Designing a nanobody against ribosomal silencing factor RsfS

The target was bacterial ribosomal silencing factor RsfS: MKNVKNTLNSKHMLSTISNLLSEHHAINITTIDVKQTTSFTDFMLICEGTSQRHIEALVDELIKSPLITVRNKSQNKCKDDLWMVVDCLDVVVHIMHKDARHHYQLEKLWEPI

The starting nanobody, numbered sequentially along its chain, was: QVQLQESGGGLVQPGGSLRLSCAASGFPSFNYAMGWFRQAPGKEREFVAASDSILGRTNYADSVKGRFTISTDNAKNTVYLQMNSLNSGDTAVYYCAAGPYWRVRSGDAESYKYWGQGTQVTVSS

Nothing was measured at the bench; all structures and effects on binding were computed predictions.

1. The first variant changed Asp52 to Glu in the binder's CDR2, and the modelled interaction got stronger. Both side chains lay against target Phe40, with glutamate offering the same charge on a longer arm. Elsewhere, binder Arg103 gained a hydrogen bond to the backbone of target Leu109, while binder Pro28 and Pro100 lost touch with target Leu109 and Trp110, respectively. The benefit may have come from this small rearrangement. Glu52 was carried forward.

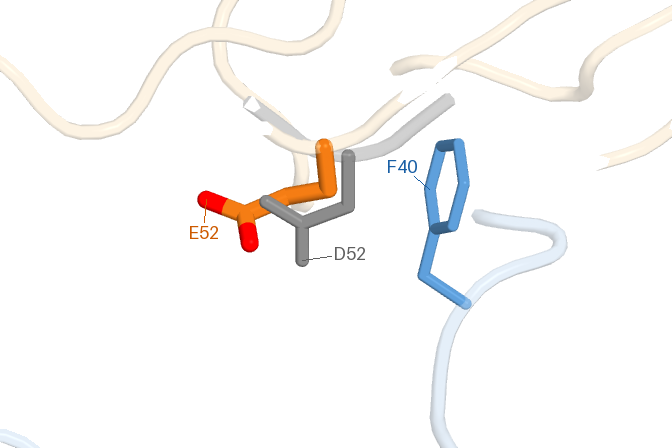
Asp52 to Glu beside target Phe40, with the old side chain in gray, the new one in orange and the target residue in blue. In every panel, a dashed line is a polar contact in that particular model; the discussion ignores those that don't recur across predictions.

2. Changing Ala33 to Gly in CDR1 made the modelled interaction much weaker than in the best design so far. Alanine had rested against target Phe40, and without its methyl group the binder could not be placed reliably. Glycine probably cost a nonpolar contact and may also have loosened the backbone. Ala33 stayed.

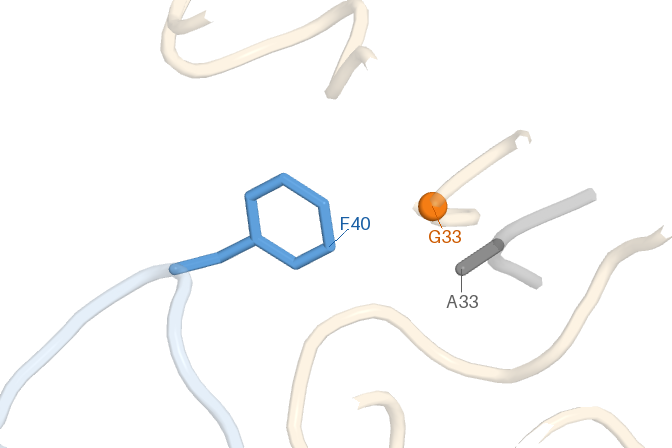
Ala33 to Gly, shown with target Phe40.

3. With Val104 to Thr in CDR3, the modelled interaction weakened. The residue's backbone still made hydrogen bonds to target Thr37, Thr38 and Ser39, but its contact with target Phe40 disappeared. Threonine resembles valine in shape but has a hydroxyl in place of a methyl, which likely made it a poorer partner for the aromatic ring. Valine was retained.

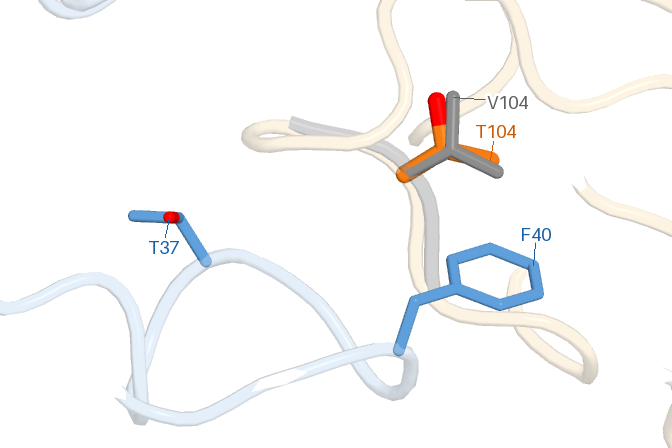
Val104 to Thr, shown with target Thr37 and Phe40.

4. The substitution Phe30 to Pro in CDR1 left the modelled interaction about as strong as before. Phenylalanine had touched target Lys79 and Trp83, whereas proline met target Cys78, Trp83 and Tyr104. Binder Ser106 also gained a hydrogen bond to target Ser39. One set of contacts apparently made up for the other, and the substitution was not adopted.

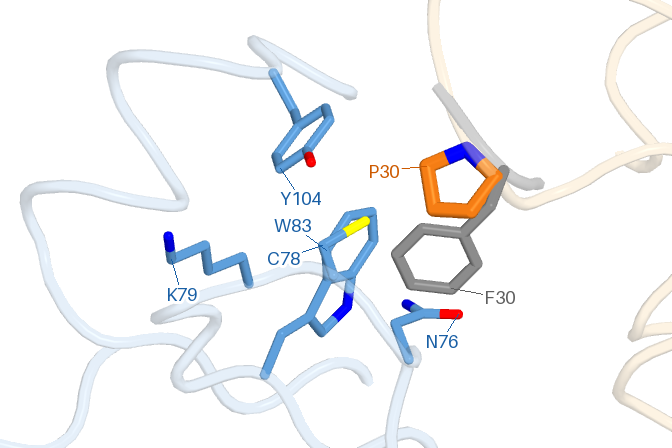
Phe30 to Pro among target residues including Cys78, Lys79, Trp83 and Tyr104.

5. Next came Arg103 to Glu in CDR3, which greatly weakened the modelled interaction. Arginine had lain against target Trp110 and donated a hydrogen bond to the backbone of target Leu109. Glutamate is shorter, oppositely charged and unable to donate that bond, and any of these differences could explain why no dependable binding arrangement emerged. The variant was dropped.

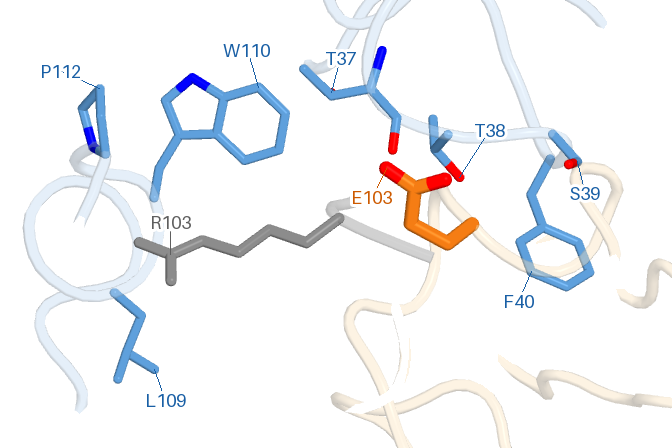
Arg103 to Glu, with the variant overlaid on the earlier design's pose, near target Thr37, Leu109 and Trp110.

6. A change of Trp102 to Phe in CDR3 gave a weaker modelled interaction. Tryptophan had occupied a hydrophobic patch formed by target Met44, Leu106, Leu109 and Trp110. Phenylalanine kept the backbone hydrogen bond to target Thr37 and touched target Val34, Met44 and Trp110, but lost both leucines. The smaller ring seemed unable to span the patch, and Trp102 remained.

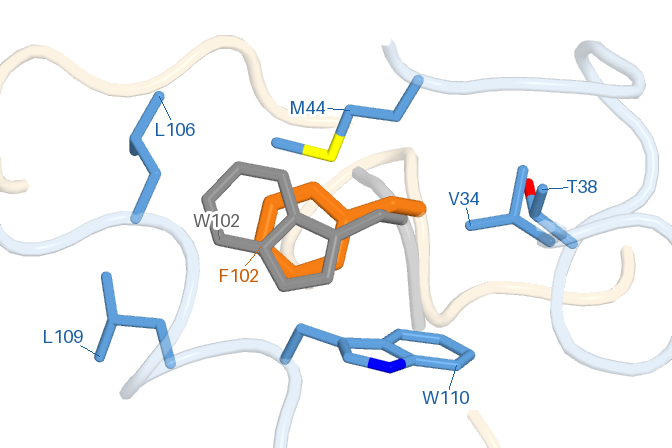
Trp102 to Phe among target Val34, Met44, Leu106, Leu109 and Trp110.

7. After Arg57 to Tyr in CDR2, the modelled interaction was far weaker. Despite the like charge of nearby target Arg71, the binder's arginine had formed a salt bridge with target Asp87. It had also leaned on target Phe40 and Leu89 and hydrogen-bonded to their backbones. The tyrosine variant had no trustworthy placement, plausibly because a neutral ring could not reproduce this polar network. Arg57 was kept.

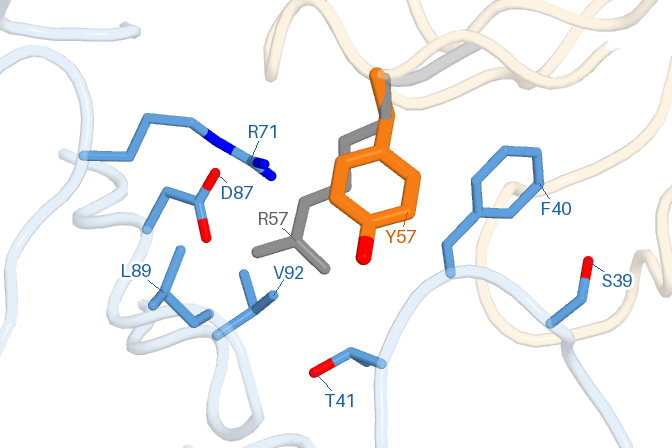
Arg57 to Tyr, shown with target Phe40, Arg71, Asp87 and Leu89.

8. This variant combined Leu55 to Ile in CDR2 with Arg105 to Ser and Lys113 to Trp in CDR3, and the modelled interaction got weaker. The binder also sat differently on the target. Residue 55 left target Asp87 and Val92 for target Lys79. Arg105 had contacted target Thr37 and Thr38 and hydrogen-bonded to the backbone of target Gln36, whereas serine only grazed target Gln75. Trp113 reached target Phe40, where lysine had lacked a regular partner. The new arrangement appeared to be a poor trade, but no single substitution could be blamed, and none was kept.

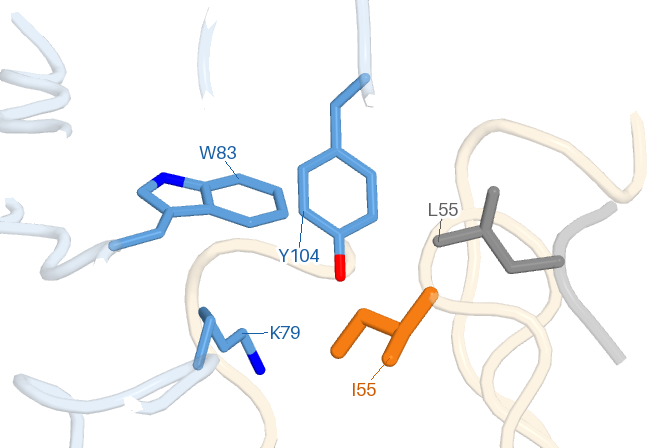
Leu55 to Ile, with the old binder overlaid on the new pose, near target Lys79, Trp83 and Tyr104.

9. Together, Glu52 to Leu and Ile54 to Phe in CDR2 and Ser106 to Val in CDR3 strengthened the modelled interaction. Leu52 stayed against target Phe40. Val106 preserved a backbone hydrogen bond to target Ser39 and added contacts with both Ser39 and Phe40. Residue 54 exchanged its contact with target Val85 for a backbone hydrogen bond to target Ser74, and binder Phe30 picked up target Asn76 and Val85. A more hydrophobic surround for Phe40 was a plausible cause, although the individual contributions were not separated. All three substitutions entered the best design so far.

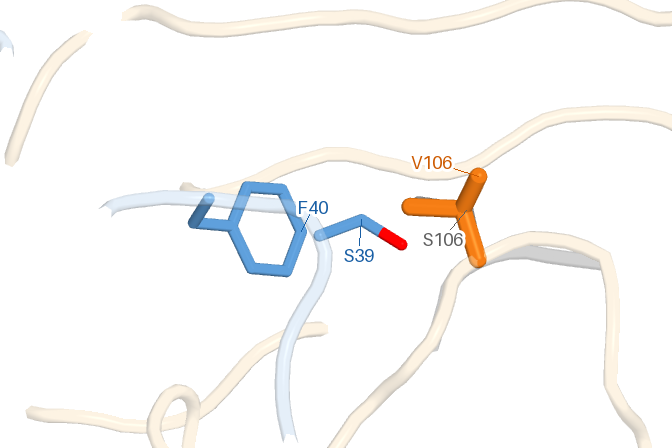
Ser106 to Val beside target Ser39 and Phe40.

10. Combining Leu52 to Tyr in CDR2 with Tyr101 to Phe and Arg105 to Thr in CDR3 made the modelled interaction much weaker. Beforehand, Leu52 had touched target Phe40, and Arg105 target Thr37 and Thr38. Tyr101 had nestled among target Phe40, Met44 and His94, hydrogen-bonding to the histidine and, through its backbone, to target Thr38. The variant's position was too uncertain for new contacts to be read. Crowding at residue 52 and loss of the hydroxyl at residue 101 were both possible causes, and the set was discarded.

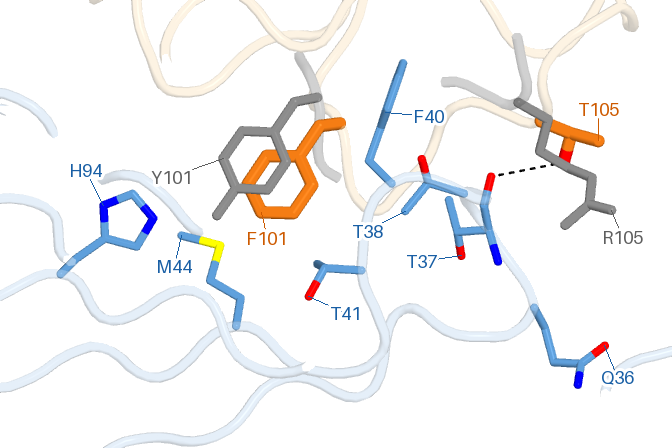
Tyr101 to Phe and Arg105 to Thr, shown with target Thr37, Thr38, Phe40, Met44 and His94.

11. When Asn31 to Val in CDR1 accompanied Tyr101 to Phe and Tyr114 to Lys in CDR3, the modelled interaction weakened sharply. Residue 31 still touched target Trp83, and Lys114 reached target Trp110, whereas Tyr114 had made no lasting contact. Phe101 kept its neighbours and backbone hydrogen bond and added target Val92, but lost the hydrogen bond to target His94. That loss pointed to the tyrosine hydroxyl, without clearing the other two substitutions. The best design so far was unchanged.

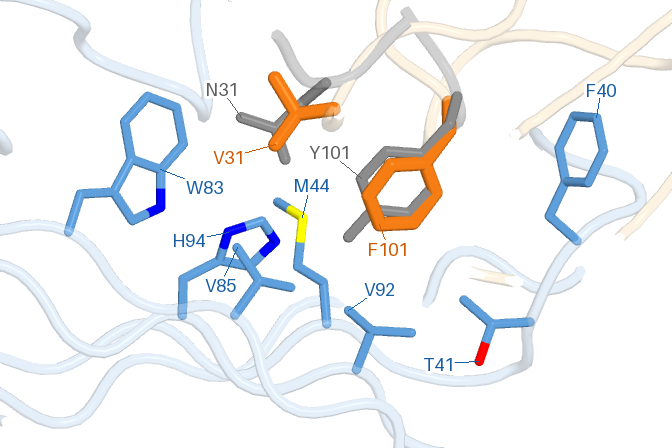
Tyr101 to Phe and Asn31 to Val, shown with target Phe40, Met44, Trp83, Val92 and His94.

12. A variant carrying Tyr101 to Phe, Arg105 to Tyr and Tyr114 to Trp, all in CDR3, had a far weaker modelled interaction and was set aside. No reliable complex emerged to show what became of Tyr101's bond to target His94 or Arg105's contacts with target Thr37 and Thr38. Phe101 had now fared badly with three different sets of companions. This suggested that the hydroxyl mattered, although its removal was never tested alone.

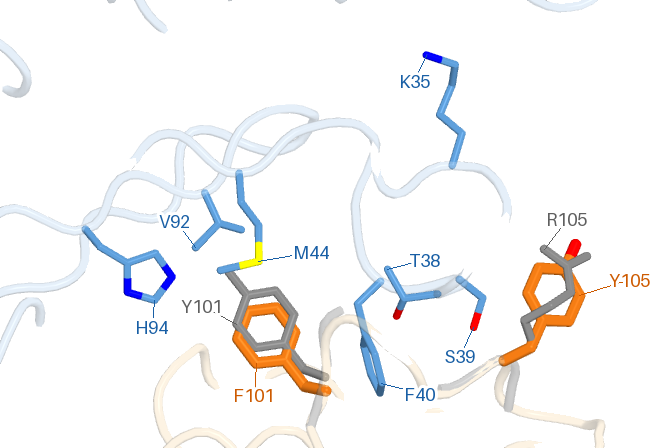
Tyr101 to Phe and Arg105 to Tyr, shown with target Thr38, Phe40, Met44 and His94.

13. Pro100 to Tyr in CDR3 made no appreciable difference to the modelled interaction. Neither residue held a consistent contact with the target, so the added ring apparently found nothing useful to engage. Proline stayed in place.

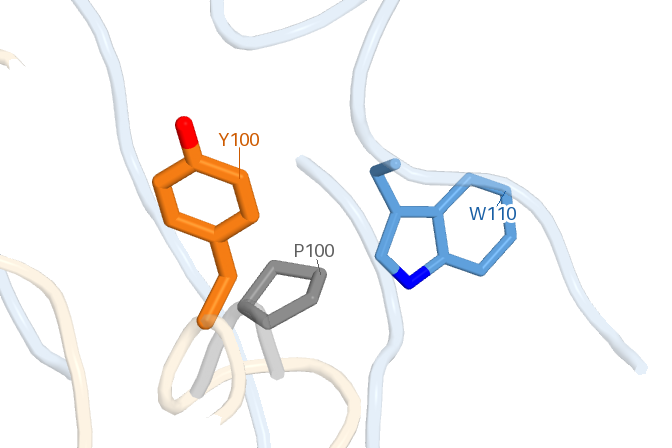
Pro100 to Tyr, shown with target Trp110.

14. With Phe54 to Tyr in CDR2, the modelled interaction became weaker. Both residues made the same backbone hydrogen bond to target Ser74, so the contacts did not explain the cost of the extra hydroxyl. Phe54 was retained.

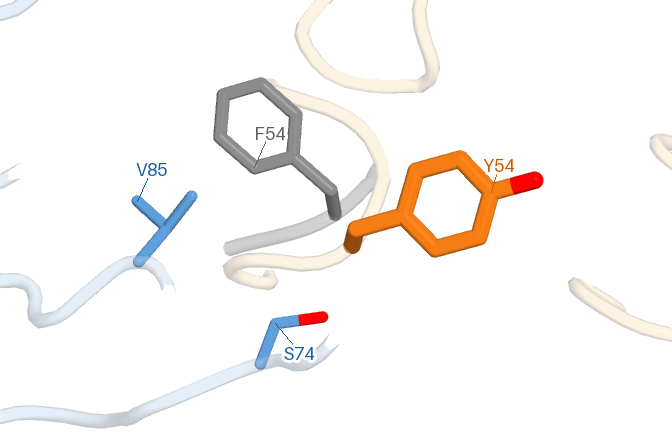
Phe54 to Tyr beside target Ser74 and Val85.

15. Joining Phe27 to Tyr in CDR1 with Pro100 to Ile and Tyr114 to Trp in CDR3 weakened the modelled interaction. None of these positions had persistently touched the target in the best design so far, and afterwards only Ile100 brushed target Leu109. The contacts offered no clear reason for the decline, and the substitutions were left out.

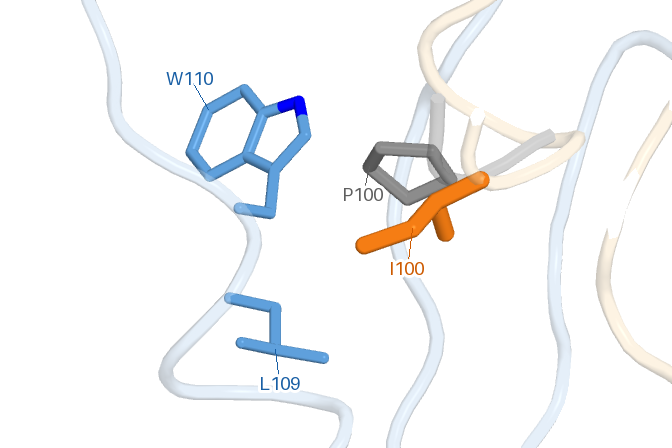
Pro100 to Ile, shown with target Leu109 and Trp110.

16. Changing Arg103 to Lys in CDR3 produced a stronger modelled interaction. By this stage arginine only skimmed target Thr37, Thr38 and Glu111, and lysine did the same. New contacts appeared elsewhere, between binder Tyr32 and target Trp110 and between binder Phe54 and target Ser74. Unlike the glutamate tried earlier, lysine preserved the positive charge, and its smaller tip may have let the loops settle more closely. Lys103 was adopted.

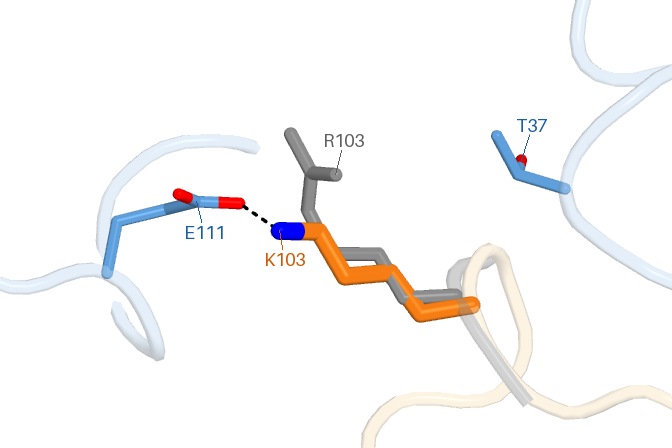
Arg103 to Lys, shown with target Thr37 and Glu111.

Variant 16 was the best design overall, with a confidently predicted interface and a much stronger modelled interaction than the starting nanobody. It differed from the start by Asp52 to Leu, Ile54 to Phe, Arg103 to Lys and Ser106 to Val.

Its sequence was: QVQLQESGGGLVQPGGSLRLSCAASGFPSFNYAMGWFRQAPGKEREFVAASLSFLGRTNYADSVKGRFTISTDNAKNTVYLQMNSLNSGDTAVYYCAAGPYWKVRVGDAESYKYWGQGTQVTVSS

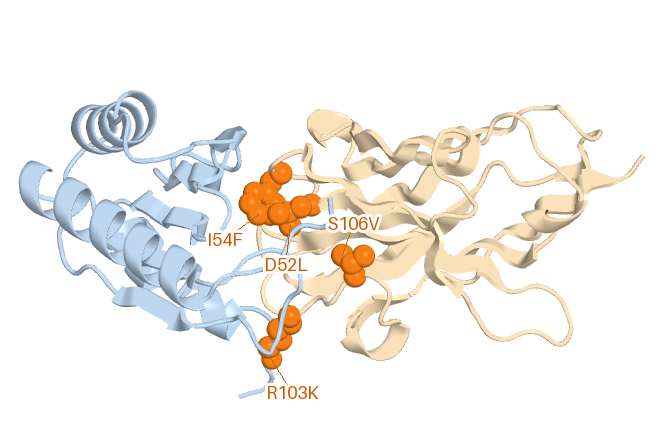
The whole final complex, with the target in pale blue, the binder in pale orange and the side chains that differ from the start as orange spheres.

The predictions favored a binder that surrounded target Phe40 with nonpolar side chains, supplied here by Ala33, Leu52, Val104 and Val106, while the CDR3 backbone hydrogen-bonded along target Thr37 to Ser39. They also favored a large aromatic at binder position 102, facing target Met44, Leu106 and Trp110, and arginine at 57, pairing with target Asp87 and nearby backbone groups. Binder position 103 appeared to need a positive residue, with lysine preferred. On the evidence of combined substitutions only, binder Tyr101 was worth keeping for its hydrogen bond to target His94, and binder Leu55 for its fit against target Asp87 and Val92. Binder Phe54 suited the surface at target Ser74 and Val85 better than tyrosine did, while binder positions 30 and 100 each tolerated a very different residue without gain.

The changes to avoid in the binder, according to the predictions, were removing the methyl at 33, adding a hydroxyl at 54 or 104, shrinking the ring at 102, giving up the positive charge at 57, reversing it at 103 and, probably, removing the hydroxyl at 101.